How does a small protein grip a surface that is largely greasy but interrupted by polar groups? The site in this study, on DNA phosphorothioation-associated protein 4 from Streptosporangiaceae, posed that problem. Its helices presented aromatic and aliphatic side chains alongside serines, acids and amides, and a polar group that gives up its water generally needs a new partner.

The target sequence was: MMTSPSEQRVRRPKGHESLIQQLSKDGDGPFTSMAATLLFAASVGYAQERREQFSETGEPIRYEVFRRSPTAEAFIDSLGVMEHPGDASILSEERLGERVTIFEEYANGGLNYIQGEINASKSRVMDVLLEMVRRADRDQRSGGLPPELGQFFSPPEF

The starting binder, a nanobody, was: EVQLVESGGGLVQPGGSLRLSCAASGVDFVVSQTGWFRQAPGKGREFVATHKRGANGIRTNYADSVKGRFTISRDNAGNSVYLQMNSLRAEDTAVYYCLFFVYLLGGSLELQAYWGQGTQVTVSS

A model of the two together, with the target as the first chain:
């Protein structure tokens, strides 16, 4: 039986429910919804190459919440393509569950990474997130340097 | 507000080459990843290529139909992305759109997608 988009769910890792709430508007965090929080987390997980499985889940989110966001749908599709290079069928409706699994696992990896950054810092959560994004920007602009070398050789005055 | 300006399209014969450019401008944003999509007449928008810098280096990916002929690249000093299109075929005729995923630093840090307005590529004898 094929799963329609209206039936597809996006799982939330149970071990990060507190962090997801903290980062969402319910916890006075920067993201307007749990879906937006997961989208940010997946983008971090993908950048850090952290794709991490999980088995225990909180209340799932209907995929239609993400489909109504052109950003979220485009990002989830992009993850599918990047994880299945040369496999155009990854974007088919029959394989939506695979794209969602990829997204969920990158979101979990991103949440693990974000939690570690928060735990290691005395700064407010918003400032931790801003530094993560600014650091990624500096790494991209370091031009061809491997990411580990870019962290050590990025010139601050340029 | 982020604005994208695409350029480099045009009319070319089969076997020819074109280079598309897309420049993002605005204030207070960081690029997460970029890509190119295209839309042929009477068809839906389809994936062409993506570019991202990850922890283990640059990662690119291509639709099967363009693999080996198209190369995506990014200007490290700026916010421009390019698509080098070689060995063009009639079936490459489409409007090409760049796509940027960005974080808006002056707002909520939410990931936002921005699309270019499109540039026409026509491959014809």
């Amino acid at each position: 039986m094929m799963t329609s988009p209206s039936e597809q769910r996006v799982r939330r890792p149970k071990g990060h429910e507190s962090l997801i709430q903290q980062l969402s508007k319910d916890g006075d965090g920067p993201f307007t919804s749990m879906a937006a929080t997961l989208l940010f987390a997946a983008s971090v997980g993908y950048a850090q190459e952290r794709r991490e499985q999980f088995s225990e889940t909180g209340e799932p989110i209907r995929y239609e919440v993400f489909r109504r966001s052109p950003t979220a749908e485009a990002f989830i599709d992009s993850l599918g393509v990047m994880e299945h290079p040369g496999d155009a069928s990854i974007l088919s409706e029959e394989r939506l569950g695979e794209r969602v699994t990829i997204f969920e696992e990158y979101a979990n990896g991103g949440l693990n990474y974000i939690q570690g950054e928060i735990n290691a810092s005395k700064s407010r959560v918003m400032d931790v997130l801003l530094e993560m994004v600014r650091r990624a920007d500096r790494d991209q602009r370091s031009g061809g340097l491997p990411p580990e070398l870019g962290q050590f050789f990025s010139p601050p005055e340029f | 507000e982020v604005q994208l300006v695409e350029s480099g399209g045009g009319l070319v014969q089969p076997g020819g080459s074109l280079r598309l450019s897309c420049a993002a401008s605005g204030v207070d944003f960081v690029v997460s990843q970029t890509g190119w999509f295209r839309q042929a007449p009477g068809k839906g928008r389809e994936f062409v290529a993506t570019h991202k810098r990850g922890a283990n280096g640059i990662r690119t990916n291509y639709a099967d139909s363009v693999k080996g002929r198209f190369t995506i690249s990014r200007d490290n000093a700026g916010n421009s992305v390019y698509l080098q299109m070689n060995s063009l075929r009639a079936e490459d005729t489409a409007v090409y759109y760049c796509l940027f995923f960005v974080y808006l630093l002056g707002g909520s840090l939410e990931l936002q997608a921005y699309w270019g307005q499109g540039t026409q590529v026509t491959v014809s004898s």

No binder here was made or assayed, so every structure and outcome is a computed prediction. Numbering runs sequentially along each chain, without an antibody scheme. In each round a script made one change to the best design so far, which I will call the reference.

We began in the binder's CDR1, where our model estimated that S32F boosted binding. The serine had only grazed the target's Ser43 and Gln140, whereas the phenylalanine lay against Ser43 and Phe75. The larger, nonpolar side chain probably covered surface that serine could not reach. Nearby, the binder's Gln33 gained a hydrogen bond to the target's Ser78, while its Lys52 lost one to the backbone of Tyr46. This variant became the reference.

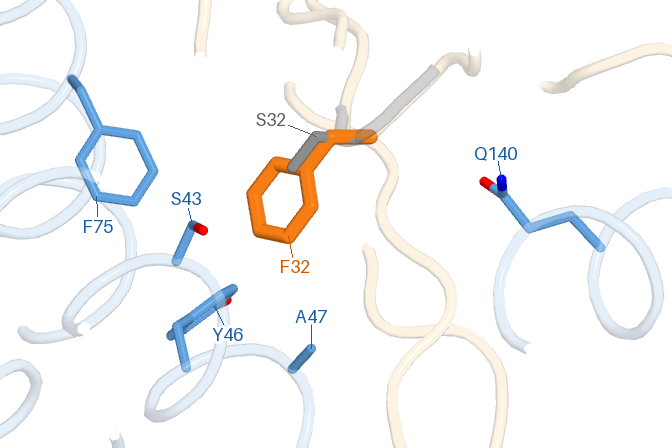
S32F is shown near the target's Ser43, Phe75 and Gln140, with the old side chain in gray, the new one in orange and target residues in blue. The close-ups each come from a single predicted structure, whose polar contacts are dashed; the text counts only contacts that most of the models share.

Given Y103V, in CDR3, the binder was predicted to bind far worse. The tyrosine had rested on the target's Phe40 and Val133 and made a hydrogen bond to Ser43. With valine, the model could not place the binder reliably, so there were no new contacts to read. Valine lacks both the ring and the hydroxyl, and this round could not separate the two losses.

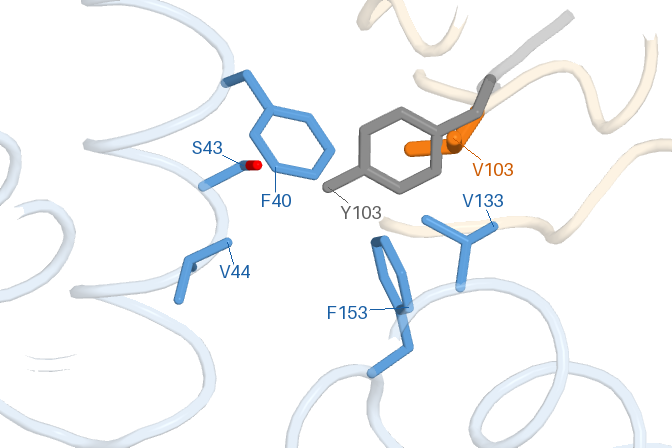
Y103V is shown with the target's Phe40, Ser43 and Val133.

In simulations of the complex, the F32W variant, in CDR1, bound about as favorably as the reference. Tryptophan kept phenylalanine's contacts with the target's Ser43 and Phe75, reached Tyr46, and added a hydrogen bond to the Ser43 backbone. The larger ring evidently fitted, but its extra contacts brought no clear return, and Phe32 stayed.

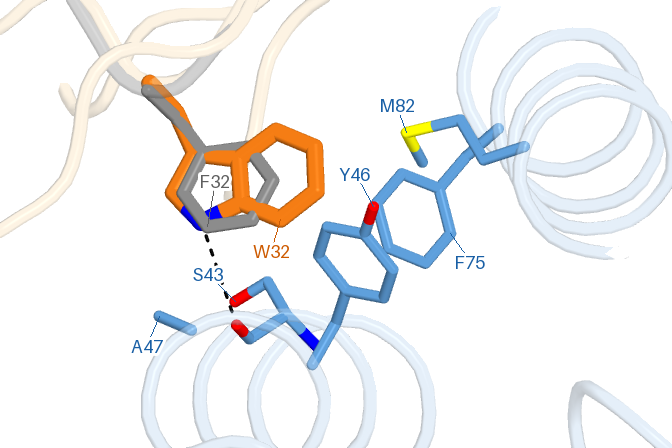
F32W is shown with the target's Ser43, Tyr46 and Phe75.

The computed effect of F101A, in CDR3, was severely detrimental. The phenylalanine had lain across Ala74, Phe75 and Ser78 on one target helix, and the alanine variant yielded no trustworthy pose. A methyl group cannot span that surface, so I infer that the ring was a major support for the interface.

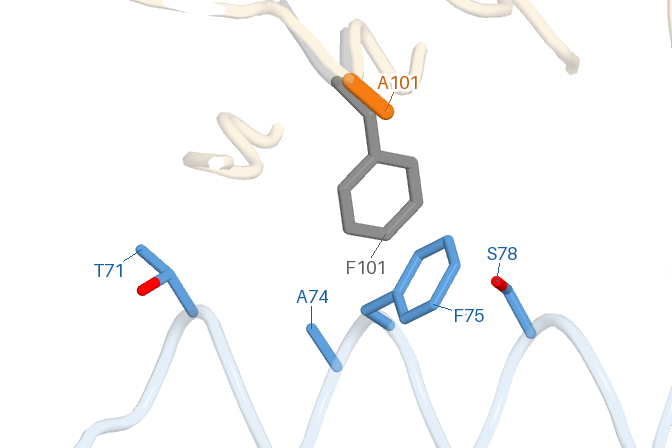
F101A is shown with the target's Ala74, Phe75 and Ser78.

Further along CDR3, our model estimated that L111H diminished binding. Histidine touched the same target residues as leucine had: Leu39, Thr71 and Phe75. Contacts shifted elsewhere, with the binder's Leu109 leaving the target's Leu130 and picking up Phe31 and Phe40. The likely problem was chemical, since a polar imidazole is costly to bury beside leucine and phenylalanine. Leu111 remained.

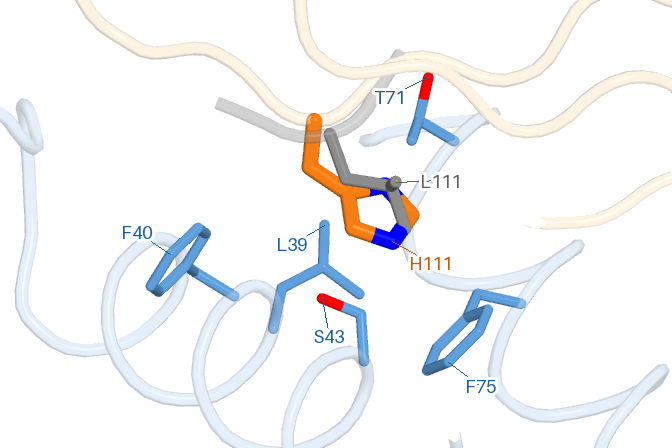
L111H is shown with the target's Leu39, Thr71 and Phe75.

With K52F, in CDR2, the binder was expected to bind better. Both side chains leaned on the target's Tyr46 and Ala47, but a ring can presumably cover that patch without bringing a charge to it. The surroundings also rearranged. The binder's Arg59 gained hydrogen bonds to the backbone of those residues and Arg53 to that of Gln140, while Ala55 and Asn56 lost backbone hydrogen bonds. The benefit may have been partly indirect. K52F joined S32F in the reference.

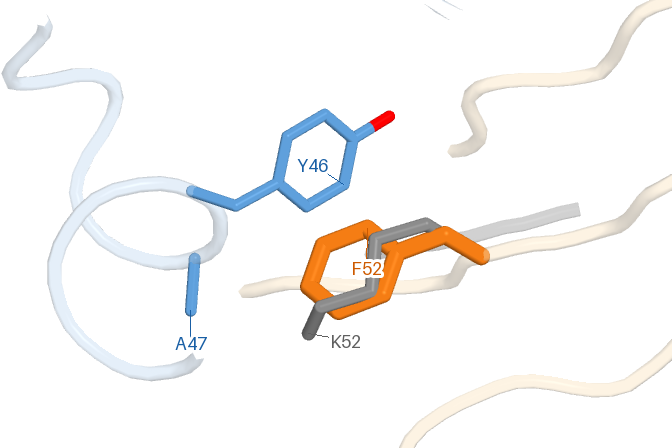
K52F is shown with the target's Tyr46 and Ala47.

The N56Y variant, also in CDR2, bound about as favorably as the reference in simulations. Asparagine's hydrogen bond to the target's Glu49 gave way to tyrosine packing against Gln48 and Glu49, and the binder's Arg59 formed a salt bridge with that glutamate. It looked like an even trade, and the change was not kept.

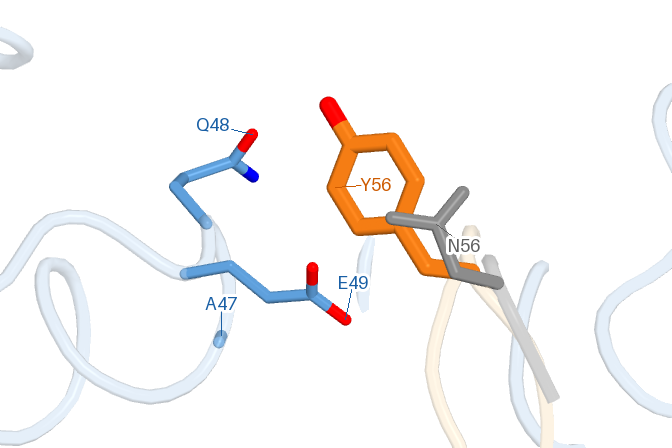
N56Y is shown with the target's Gln48 and Glu49.

Back in CDR3, the predicted effect of E110Y was strongly detrimental. The glutamate had nestled against the target's Phe31, Thr32 and Ala36, making hydrogen bonds to both the side chain and backbone of Thr32. With tyrosine, no dependable pose emerged. The bulky, rigid ring may have been hard to accommodate, although without a pose that remained a guess. Glu110 stayed.

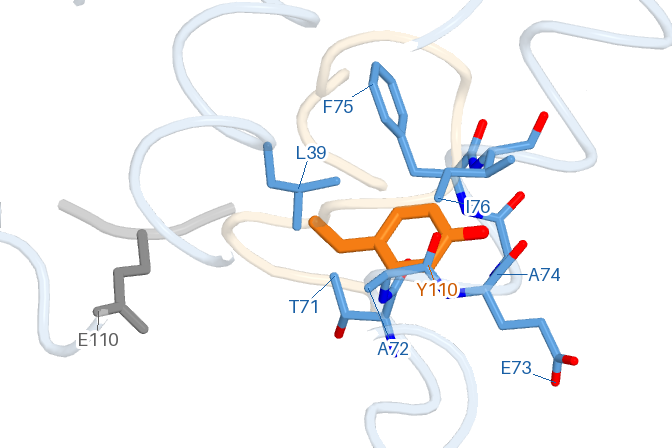
E110Y is shown with the variant laid onto the earlier design's pose, near the target's Leu39, Thr71 and Phe75.

Our model estimated that Q33L, in CDR1, boosted binding. Glutamine had made a hydrogen bond to the target's Ser78 and touched Met82, and leucine kept only the methionine contact. The binder's framework also shifted, bringing Asn61 against Met82 and Phe47 against Pro85. A hydrocarbon probably suited the methionine better than an amide did, enough to outweigh the lost bond. The reference now carried S32F, K52F and Q33L.

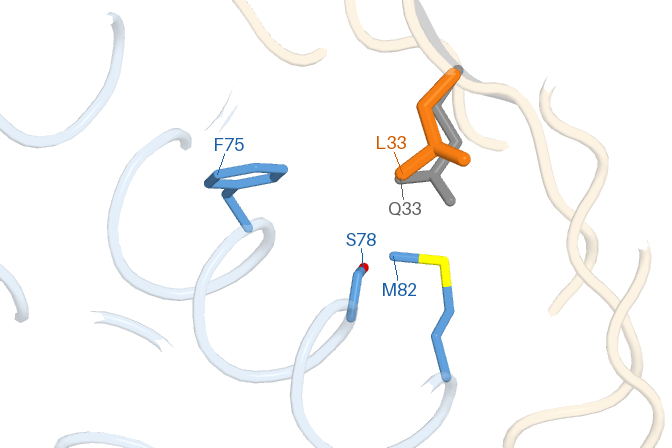
Q33L is shown with the target's Ser78 and Met82.

Given I58V, in CDR2, the binder was expected to bind much as before. Isoleucine had merely brushed the target's Gly143, and valine made no lasting contact. There was apparently little to lose by trimming this peripheral side chain, and the reference stood.

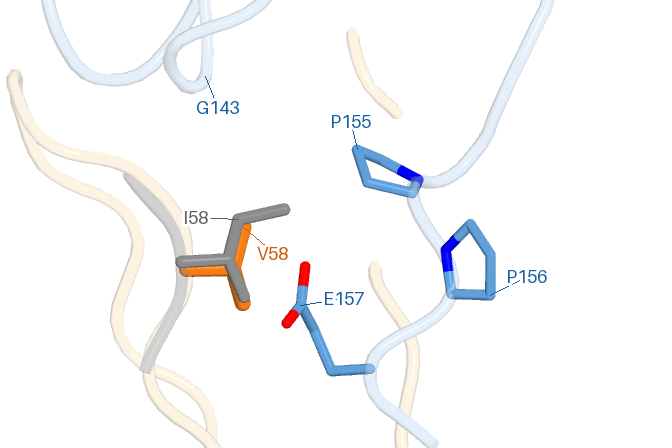
I58V is shown with the target's Gly143 and Pro155.

In simulations, the CDR1 variant F32L bound about as well as the reference. Leucine held on to the target's Ser43 and Phe75 but missed Tyr46, which phenylalanine touched in this background. The binder's Leu111 picked up the target's Leu39 and Thr71. Phe32 stayed, though the comparable results for leucine, phenylalanine and tryptophan suggested that hydrophobic bulk mattered more here than aromaticity.

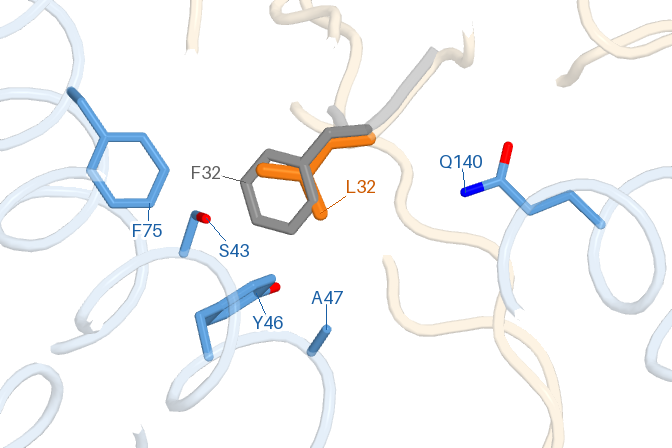
F32L is shown with the target's Ser43, Tyr46 and Phe75.

The modelled effect of L99T, in CDR3, was detrimental. Leucine had only skimmed the target's Ser78 and threonine had no stable contact, so direct contacts explained little. However, the binder's Phe101 also lost touch with Ser78. Leucine may have helped position that ring in a way the smaller, polar threonine could not. Leu99 was retained.

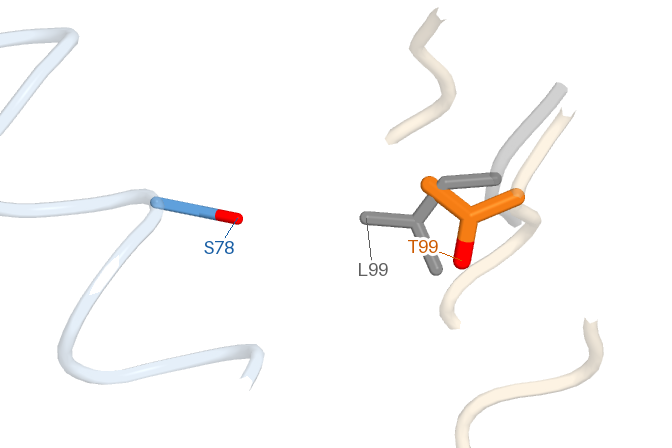
L99T is shown with the target's Ser78.

Our model estimated that V31G, in CDR1, left binding essentially unchanged. The binder's Val31 had formed a hydrogen bond to the target's Gln140 through its backbone, and glycine did the same. Such a bond needs no side chain, which probably explains the tolerance. Other contacts came and went, and the change was not adopted.

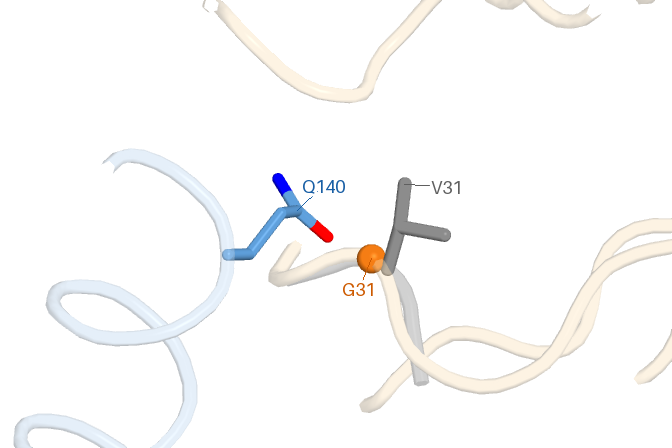
V31G is shown with the target's Gln140.

With R53E, in CDR2, the binder was predicted to bind about the same. Arginine had made a hydrogen bond to the backbone of the target's Gln140 and lain along Gln140, Gly143 and Gly144. Glutamate kept only the packing against Gln140, but the binder's Asn76 gained a hydrogen bond to that backbone, perhaps compensating. Positive charge seemed dispensable here, although Arg53 stayed.

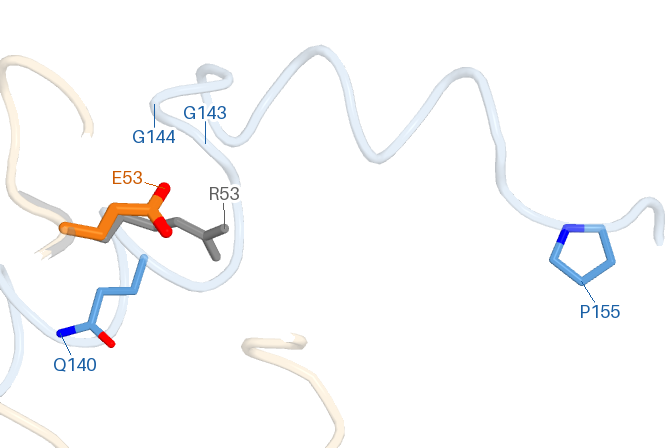
R53E is shown with the target's Gln140, Gly143 and Gly144.

In simulations, the CDR3 variant E110L bound about as favorably as the reference. Leucine gave up glutamate's hydrogen bonds to the target's Thr32 and made only glancing contact with Ala36. Meanwhile the binder's Leu109 gained the target's Phe40 and Val133, and Leu111 gained Leu39. Those hydrogen bonds therefore appeared replaceable, and tyrosine's earlier result more plausibly reflected its size or shape. The reference kept Glu110.

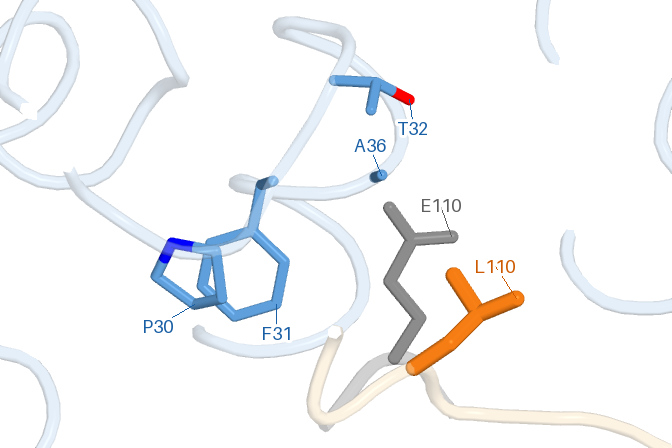
E110L is shown with the target's Phe31, Thr32 and Ala36.

The computed effect of N56F, in CDR2, was roughly neutral. Like tyrosine, phenylalanine exchanged asparagine's hydrogen bond to the target's Glu49 for packing against Gln48 and Glu49, and the binder's Arg59 again formed the salt bridge. With or without a hydroxyl, a ring offered no clear advantage at this polar spot, so Asn56 stayed.

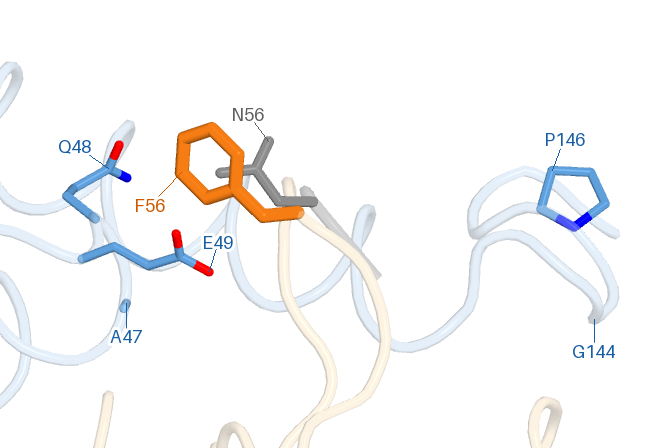
N56F is shown with the target's Gln48 and Glu49.

The best design overall thus carried S32F, Q33L and K52F. It was predicted to bind far better than the starting nanobody, and its interface was modelled with confidence.

Its sequence was: EVQLVESGGGLVQPGGSLRLSCAASGVDFVVFLTGWFRQAPGKGREFVATHFRGANGIRTNYADSVKGRFTISRDNAGNSVYLQMNSLRAEDTAVYYCLFFVYLLGGSLELQAYWGQGTQVTVSS

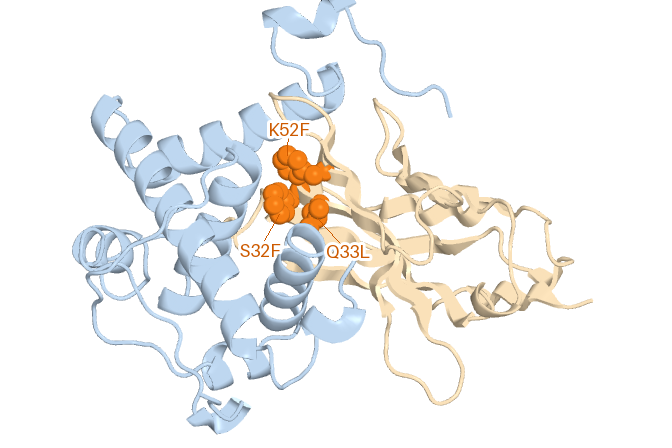
The whole final complex is shown with the target in pale blue, the binder in pale orange and the side chains that differ from the start as orange spheres.

So what did this target want? The predictions favored hydrophobic coverage of its helices. In CDR3, they favored the binder's Phe101 across the target's Ala74, Phe75 and Ser78, and Tyr103 against Phe40 and Val133, with a hydrogen bond to Ser43. Leucine was preferred at binder position 111, beside the target's Phe75, and at 99, perhaps as a support. The predicted gains came from replacing polar binder residues with nonpolar ones: a sizeable hydrophobe at 32 against Ser43 and Phe75, leucine at 33 against Met82, and phenylalanine at 52 against Tyr46 and Ala47.

Binder positions 31, 53, 56 and 58 tolerated the alternatives tried, and 110 accepted glutamate or leucine. The predictions argued against shrinking the rings at 101 and 103, placing polar residues at 99 or 111, and putting tyrosine at 110. Throughout, they favored matching each side chain to the surface beneath it over simply adding hydrogen bonds.